# A nanobody against the VRR-DNA nuclease

The target is the VRR-DNA nuclease, possibly a single domain of it: MKIPSWLPAYGDQKFRGPCPPEGAEQITFFNQLRAKYPDSYGVIAIHPRNEGKRTHQQTARQKAEGMTKGASDIIIPGSPAFCCELKRQDHTKSQWQEGQIDYLEYARKQGAFVCVAFGWEAAWEALQEWISITKN

The starting nanobody, numbered sequentially rather than by an antibody scheme: DVQLVESGGGLVQPGGSLRLSCAASESISSFNSMAWYRQGPGEQRELVAVITRKDWTRYADSVKGRFTISRDNAKNMVYLLMSNLRPEDTAVYYCNRNREPPWGQGTQVTVSS

A model of the two together, with the target as the first chain:
């Protein structure tokens, strides 16, 4: 994948090989988050669901109700907010979907902590950096 | 204990520039974030800028667009480039992580004509 120069990236960009699909990485991240922070970040972290087939009518209704195409895979409210796009450990097996880069850029301009992470452990590293800045 | 040494302060005229440096006794690549703070006479220490290991940055509104935080992991240094300085930027500047003691001695910046 090509990564915008303004976007922090976590994980080994030189890694190549077999690795879990994005969905498995996401499940592992949220499981670990809820286990480690059951009374804080595990309660408030969300994955905005933008996947699946939709008719034009369903898409229009969901958009009117507040769905945002390209919203990051992991969002945690905070000051700043945490917005992380989760990709496979081997980033050459992943690709940007429509609106994902734009969402991260708009969120960054509003002061959010934004990143892309190659695997759940990379997202966990980003999380620890974000936690450290919320203590300032 | 991590030792942090600030330098690069001085007396400058309004509109001038300075670059502050922070030398750390341990590898800064192991810190999740580093920040610059400042304390004016009779004031509490306030956050000026923060940078994470992957170069996410945030600035106090009063310095946004004028100051730039950066780091060099190879040299084990954190920097604050200050431009278009104003008298209200006069303070002792400190680098730290998460407001954790011990604090360094800081470096004095004085903006006066």
């Amino acid at each position: 994948m090509k990564i915008p120069s303004w976007l922090p990236a976590y994980g080994d960009q030189k890694f190549r090989g077999p690795c879990p699909p994005e969905g498995a990485e996401q499940i592992t991240f949220f499981n670990q988050l809820r286990a480690k922070y059951p009374d804080s970040y595990g309660v408030i972290a969300i994955h905005p669901r933008n996947e699946g087939k939709r008719t034009h009518q369903q898409t229009a209704r969901q958009k009117a109700e507040g769905m945002t195409k390209g919203a990051s895979d992991i969002i945690i409210p905070g000051s700043p907010a945490f917005c992380c796009e989760l990709k496979r450990q081997d980033h050459t097996k992943s690709q940007w979907q429509e609106g994902q880069i734009d969402y991260l850029e708009y969120a960054r301009k509003q002061g959010a902590f934004v990143c892309v992470a190659f695997g759940w452990e990379a997202a966990w590293e980003a999380l620890q950096e974000w936690i450290s800045i919320t203590k300032n | 204990d991590v030792q942090l040494v600030e330098s690069g302060g001085g007396l400058v005229q309004p509109g001038g520039s300075l670059r502050l440096s922070c030398a750390a006794s341990e590898s800064i690549s192991s810190f999740n974030s580093m920040a610059w703070y400042r304390q004016g006479p009779g004031e509490q220490r306030e956050l000026v800028a923060v940078i994470t290991r992957k170069d996410w940055t945030r600035y106090a509104d009063s310095v946004k667009g004028r100051f730039t935080i950066s780091r060099d992991n190879a040299k084990n240094m954190v920097y604050l480039l200050m431009s278009n300085l104003r008298p209200e930027d006069t303070a002792v500047y400190y680098c730290n992580r998460n407001r954790e003691p011990p604090w360094g001695q800081g470096t004095q910046v004085t903006v006066s004509s």

All structures here, and all judgments of whether a change helps, harms or preserves binding, are computed rather than measured.

## Across the three CDR loops

The first variant has methionine in place of the binder's Asn32 (CDR1) and tyrosine in place of Trp56 (CDR2). The starting design, our incumbent, has no reliable placement on the target, so its residues have no assignable partners. Where these replacements are made, predicted affinity slips. The variant is also unplaced, leaving no contacts to explain why.

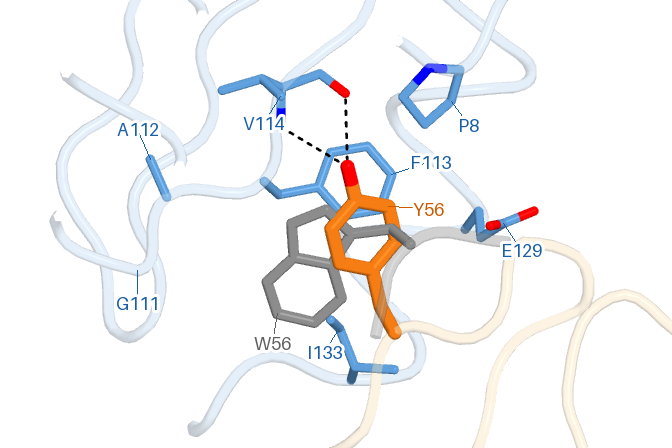
Tyrosine in place of Trp56 with target Phe113, Val114 and Ile133, the old side chain in gray, the new in orange and the target in blue. Throughout, dashed lines are the polar contacts of just the one model drawn; the discussion ignores those that don't recur across predictions.

Next come phenylalanine in place of the binder's Val50 (CDR2) and leucine in place of Arg99 (CDR3). Applied to this binder, the pair is predicted to be detrimental. The added hydrophobic surface brings no dependable docking.

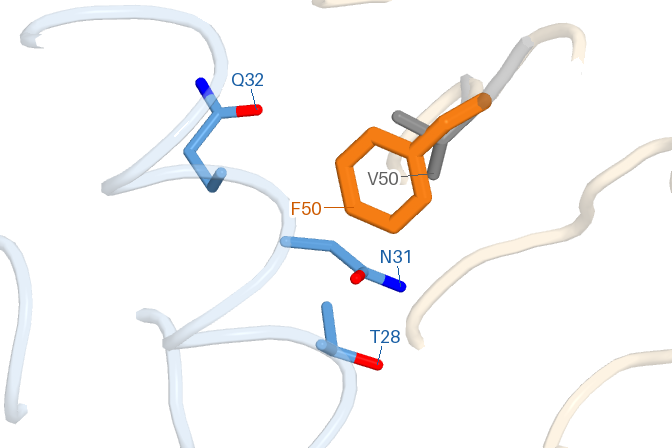
Phenylalanine in place of Val50 with target Thr28, Asn31 and Gln32, the old binder overlaid on the new arrangement.

Another variant puts glycine in place of Arg53 and proline in place of Arg58, removing two positive charges from CDR2. Following these replacements, the modelled complex shows impaired binding. Its geometry stays uncertain, so the cause is unknown.

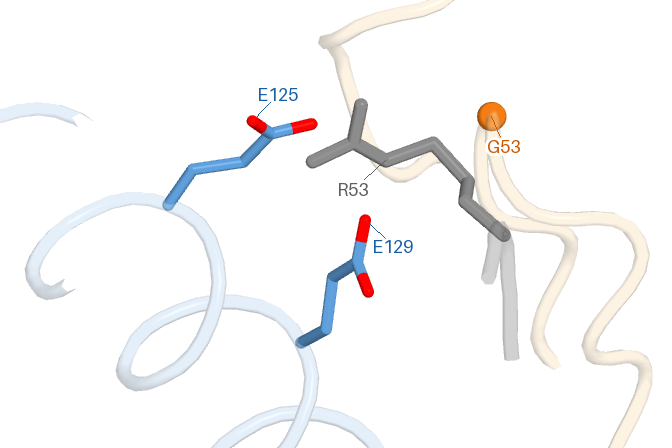
Glycine in place of Arg53 with target Glu125 and Glu129.

Now take tryptophan in place of the binder's Asn32 and lysine in place of Arg99. Assuming the binder acquires both, the complex is expected to be about as stable as before. No clear interface appears, and the starting design remains the incumbent.

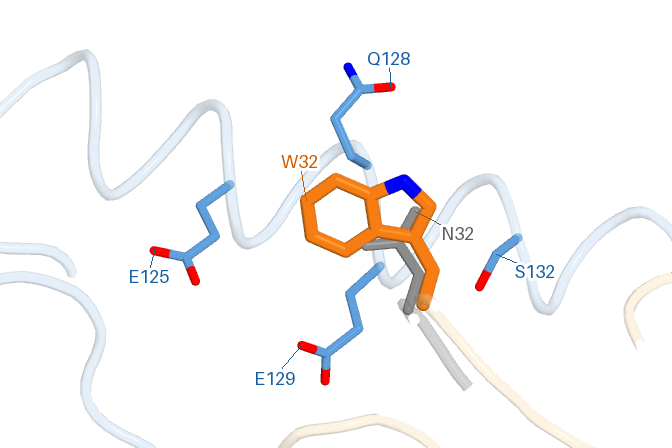
Tryptophan in place of Asn32 with target Gln128, Glu129 and Ser132.

In CDR2, leucine goes in place of Lys54 and lysine in place of Arg58. Judged against the incumbent, this variant's predicted hold is looser. Again there are no trustworthy contacts to interpret.

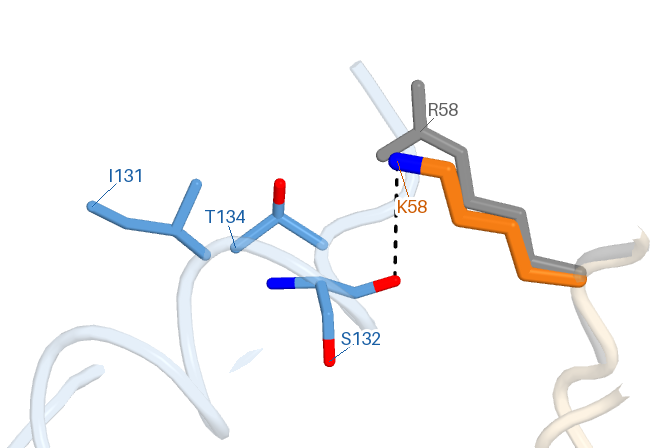
Lysine in place of Arg58 with target Ile131, Ser132 and Thr134, the old binder overlaid on the new arrangement.

## CDR3 and its neighbouring loops

The next variant has threonine in place of Asn98 and lysine in place of Arg99, both in CDR3 and without known partners. Where these replacements are made, predicted affinity climbs, and this becomes the incumbent. The binder now has a defined position: Thr98 grazes target Ser132 and Ile133, while Lys99 rests against target Asn136. Lys99 brought no gain alongside Trp32, which hints that the threonine matters, but no variant isolates it.

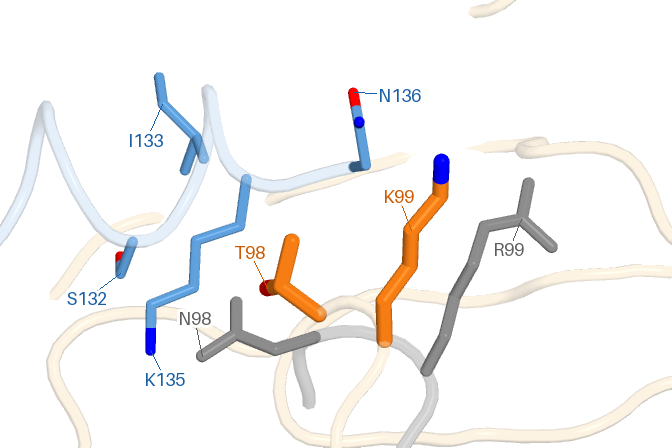
Threonine in place of Asn98 and lysine in place of Arg99 with target Ser132, Ile133 and Asn136.

On that background, consider proline in place of Val50 and phenylalanine in place of Arg58. The valine lies against target Ile133, and the arginine only brushes target Ser79, Pro80 and Ile133. Applied to this binder, the pair is predicted to be detrimental. The placement becomes uncertain, and the old contacts do not reveal why.

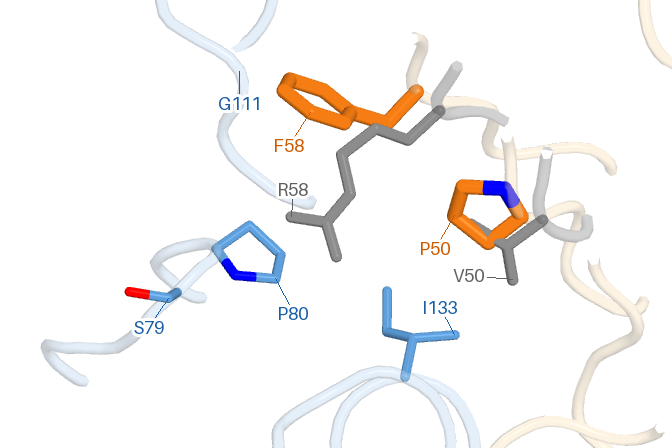
Phenylalanine in place of Arg58 and proline in place of Val50 with target Pro80 and Ile133.

Tryptophan in place of Lys99 comes with glycine in place of Glu100. The lysine touches target Asn136; the glutamate has no consistent partner. Following these replacements, the modelled complex shows severely impaired binding and no settled geometry. A bulky ring beside a flexible glycine may reshape CDR3.

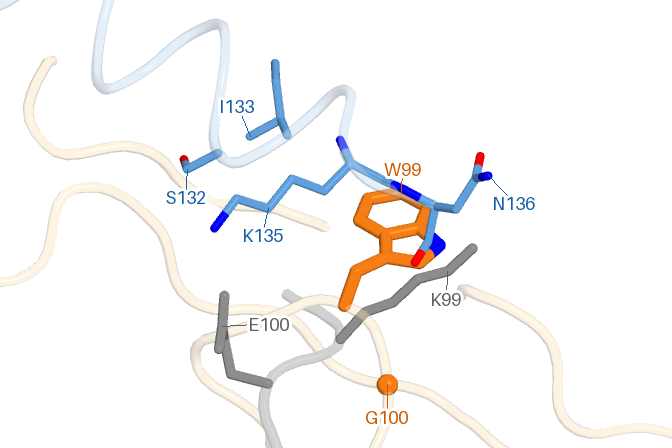
Tryptophan in place of Lys99 and glycine in place of Glu100, overlaid on the incumbent's complex with target Ser132, Lys135 and Asn136.

Next are tyrosine in place of Ser33 (CDR1) and serine in place of Thr52 (CDR2). Ser33 hydrogen-bonds to target Ser132, and Thr52 sits against target Phe113 and Ile133. Assuming the binder acquires both, the complex is expected to be much less stable. No reliable docking survives. Tyrosine may be too large for its site, while serine lacks the methyl group that threonine offers hydrophobic neighbours.

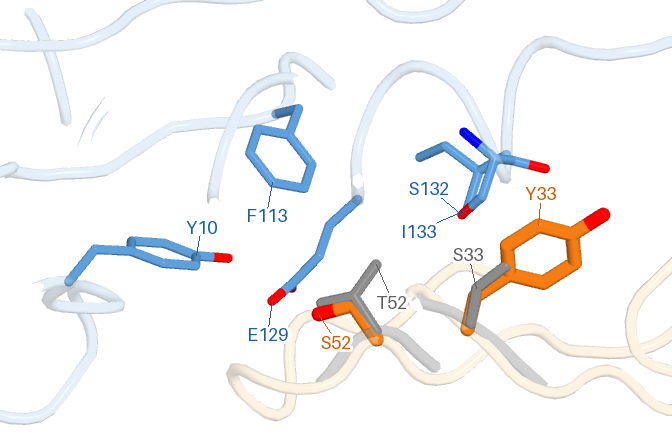
Tyrosine in place of Ser33 and serine in place of Thr52, overlaid on the incumbent's complex with target Phe113, Ser132 and Ile133.

Glycine in place of Arg53 returns, now with serine in place of Thr98. Arg53 forms salt bridges with target Glu125 and Glu129, also meeting the latter through packing and a hydrogen bond from its own backbone. Thr98 lightly touches target Ser132 and Ile133. Judged against the incumbent, the predicted hold is looser. The interface is no longer defined, perhaps because glycine loosens the loop and leaves no side chain to meet Glu129.

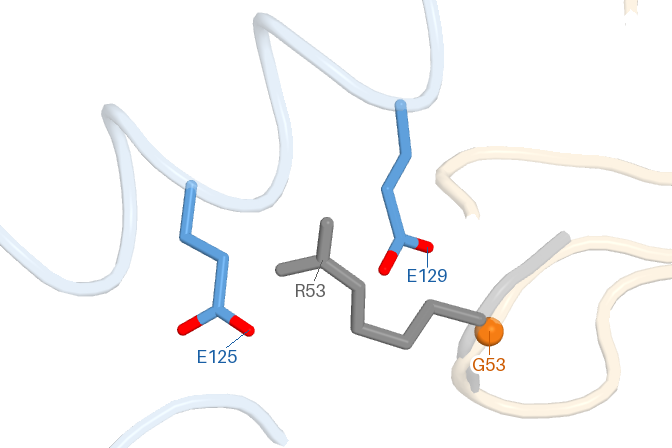
Glycine in place of Arg53 with target Glu125 and Glu129.

## The CDR2 face and position 98

The next variant has asparagine in place of Arg53, the partner of those glutamates, and tyrosine in place of Trp56. The tryptophan covers target Pro80, Ala112, Phe113 and Ile133 and hydrogen-bonds to the Ala112 backbone. Where these replacements are made, predicted affinity falls steeply. The binder cannot be placed reliably, possibly because two contact sites are disturbed at once.

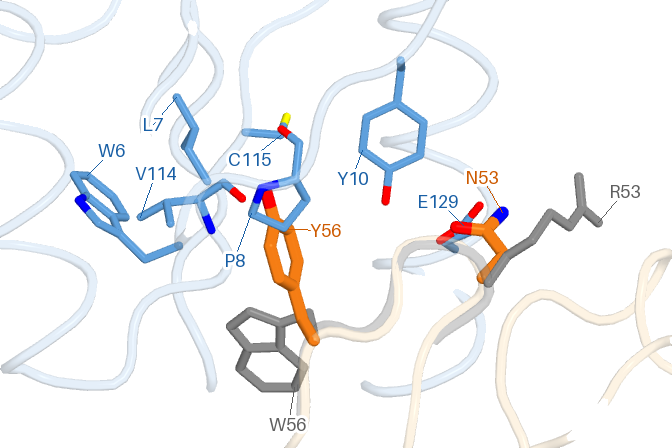
Tyrosine in place of Trp56 and asparagine in place of Arg53, overlaid on the incumbent's complex with target Pro8, Tyr10, Val114 and Glu129.

Now glutamine goes in place of Trp56 and phenylalanine in place of Arg58. The tryptophan occupies the hydrophobic patch around target Phe113, whose edge the arginine skims. Applied to this binder, the pair is predicted to be strongly beneficial, giving a new incumbent.

Phe58 takes over target Pro80, Ala112, Phe113 and Ile133. Gln56 lies against target Pro8 and Phe113 and hydrogen-bonds to the backbone of Val114, in a strand. The binder's Lys54 gains contact with target Pro8 and a hydrogen bond to the Ala9 backbone, while Ser33 switches its hydrogen bond from target Ser132 to Glu129. Asn32 loses contact with target Glu129, and Thr52 with Ile133. The replacements plausibly cooperate: glutamine vacates the patch and phenylalanine fills it. That could explain why Phe58 fared poorly earlier, with Trp56 still present.

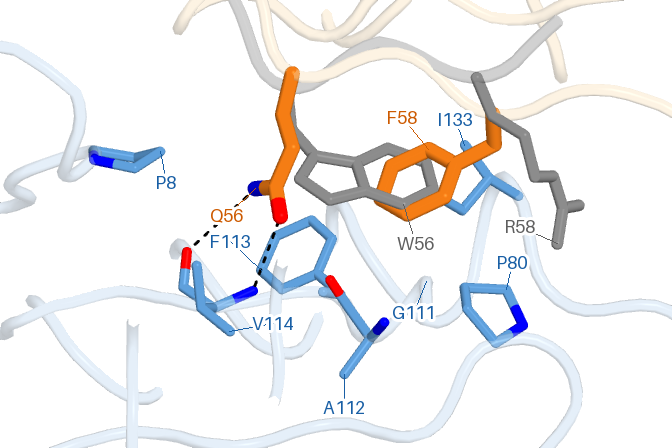
Glutamine in place of Trp56 and phenylalanine in place of Arg58 with target Pro8, Pro80, Phe113, Val114 and Ile133.

Next come isoleucine in place of Lys54 and leucine in place of Phe58. The lysine touches target Pro8 and Tyr10 and bonds to the Ala9 backbone; the phenylalanine covers the hydrophobic patch. Following these replacements, the modelled complex shows greatly impaired binding and no dependable arrangement. Isoleucine's side chain cannot hydrogen-bond, and leucine may cover the patch less well than a flat ring.

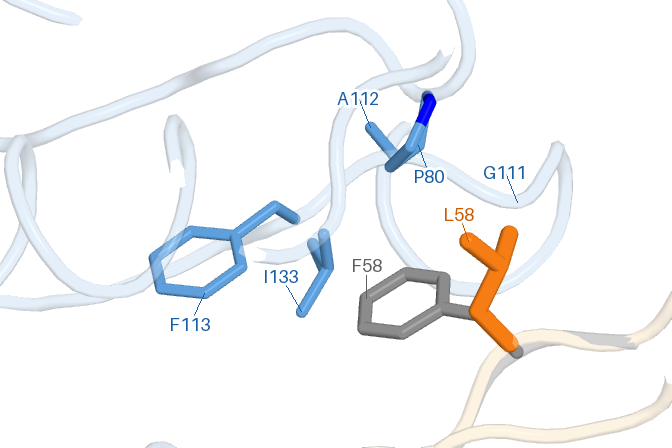
Leucine in place of Phe58, overlaid on the incumbent's complex with target Pro80, Phe113 and Ile133.

At the same two sites, take arginine in place of Lys54 and histidine in place of Phe58. Assuming the binder acquires both, the complex is expected to be far less stable. Its geometry is unresolved although the charge and a ring are retained. Histidine may be too small and polar for the patch.

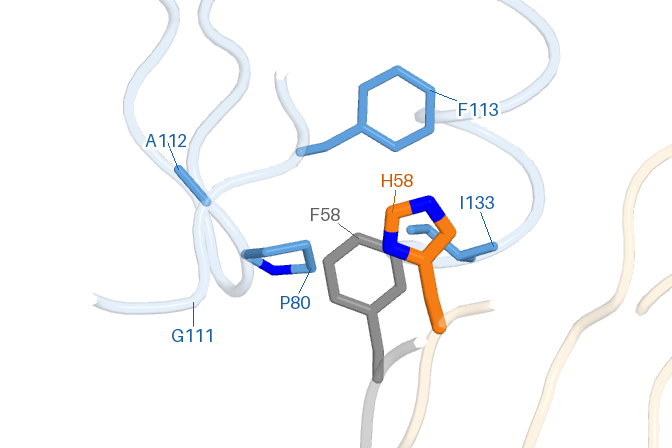
Histidine in place of Phe58 with target Pro80, Phe113 and Ile133.

Arginine in place of Lys54 is then paired with arginine in place of Thr98, which in this incumbent hydrogen-bonds to target Ser132 and rests on Ile133. Judged against the incumbent, the predicted hold is looser.

Arg54 keeps the lysine's contacts and adds salt bridges to target Glu125 and Glu129, suggesting that histidine was the previous variant's larger problem. Arg98, however, loses the hydrogen bond and only skims target residues 132 to 135. The binder's Ser33 swings back to target Ser132, and other packing shifts. The poorer fit at position 98 may outweigh the added salt bridges.

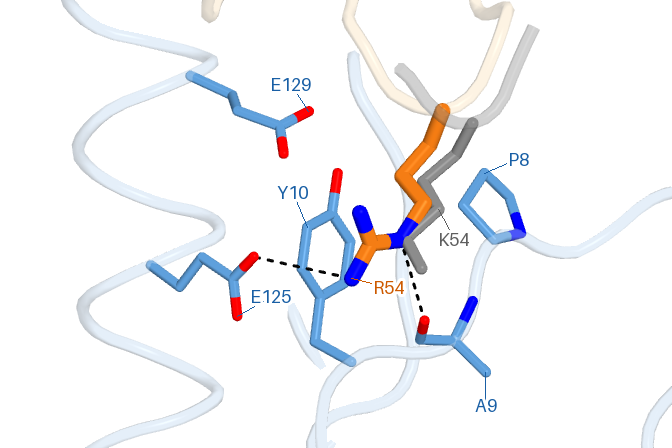
Arginine in place of Lys54 with target Pro8, Tyr10, Glu125 and Glu129.

Another variant has proline in place of Val50, which contacts target Ile133, and threonine in place of Arg53, which pairs with target Glu125 and Glu129. Where these replacements are made, predicted affinity climbs, and this becomes the incumbent. Pro50 keeps the Ile133 contact. Thr53 gives up the salt bridges but retains the packing and backbone hydrogen bond to Glu129, and adds a side-chain hydrogen bond to it. A short hydroxyl-bearing residue may fit neatly here, and proline may stiffen CDR2, though their contributions cannot be separated.

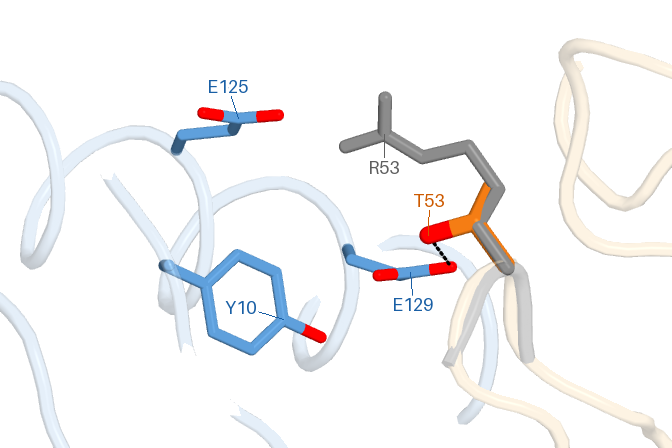
Threonine in place of Arg53 with target Tyr10, Glu125 and Glu129.

Tryptophan in place of Gln56 and asparagine in place of Thr98 restore two starting residues. Gln56 touches target Pro8 and Phe113 and bonds to the Val114 backbone; Thr98 engages target Ser132 and Ile133. Applied to this binder, the pair is predicted to be highly detrimental, and the docking becomes uncertain. Tryptophan may compete with Phe58 for the patch, while asparagine lacks threonine's compact pairing of hydroxyl and methyl groups.

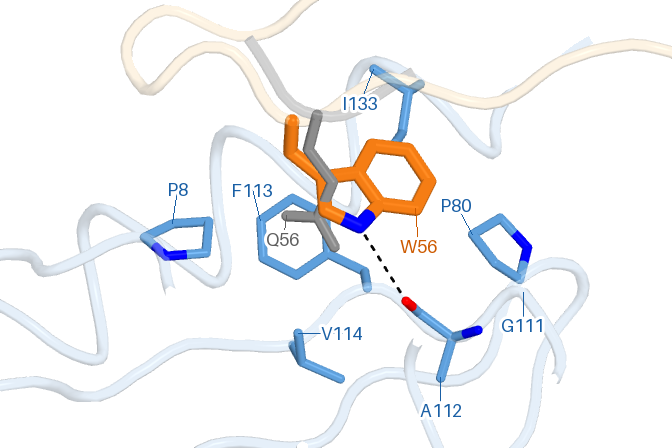
Tryptophan in place of Gln56 with target Pro8, Phe113, Val114 and Ile133.

## What this target wants from a binder

The best design carries Pro50, Thr53, Gln56, Phe58, Thr98 and Lys99. It has a confidently modelled interface and is predicted to bind far better than the start.

Its sequence: DVQLVESGGGLVQPGGSLRLSCAASESISSFNSMAWYRQGPGEQRELVAPITTKDQTFYADSVKGRFTISRDNAKNMVYLLMSNLRPEDTAVYYCNRTKEPPWGQGTQVTVSS

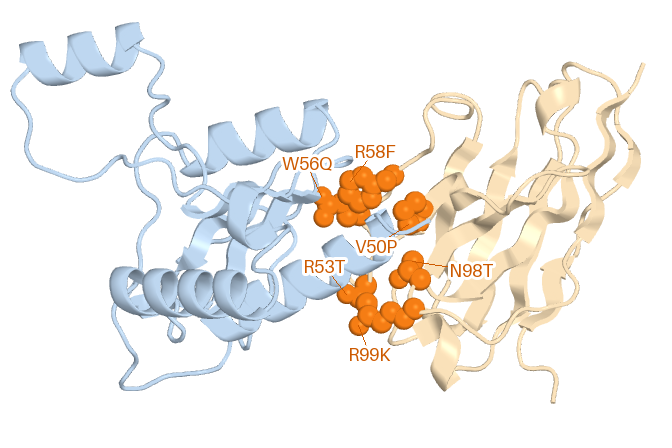
The whole final complex, with the target pale blue, the binder pale orange and side chains that differ from the start as orange spheres.

The predictions favor an interface carried mainly by CDR2. Phenylalanine at binder position 58 covers the patch formed by target Pro80, Ala112, Phe113 and Ile133, supported by compact Pro50 and Thr52. Beside it, they favor hydrogen-bonding side chains that reach the target's backbone: glutamine at 56 for Val114, and a long basic residue at 54 for Ala9.

Along the target helix, they favor small hydroxyl-bearing residues: binder Ser33 and Thr53 for Glu129, and Thr98 for Ser132, against which Lys99 also rests. Salt bridges to the target's glutamates appear dispensable.

The predictions disfavor tryptophan at 56 together with Phe58, leucine or histidine at 58, glycine at 53, and bulky residues at 33, 98 or 99. Every replacement was tested in a pair, so these preferences are inferences that may depend on the neighbouring residues.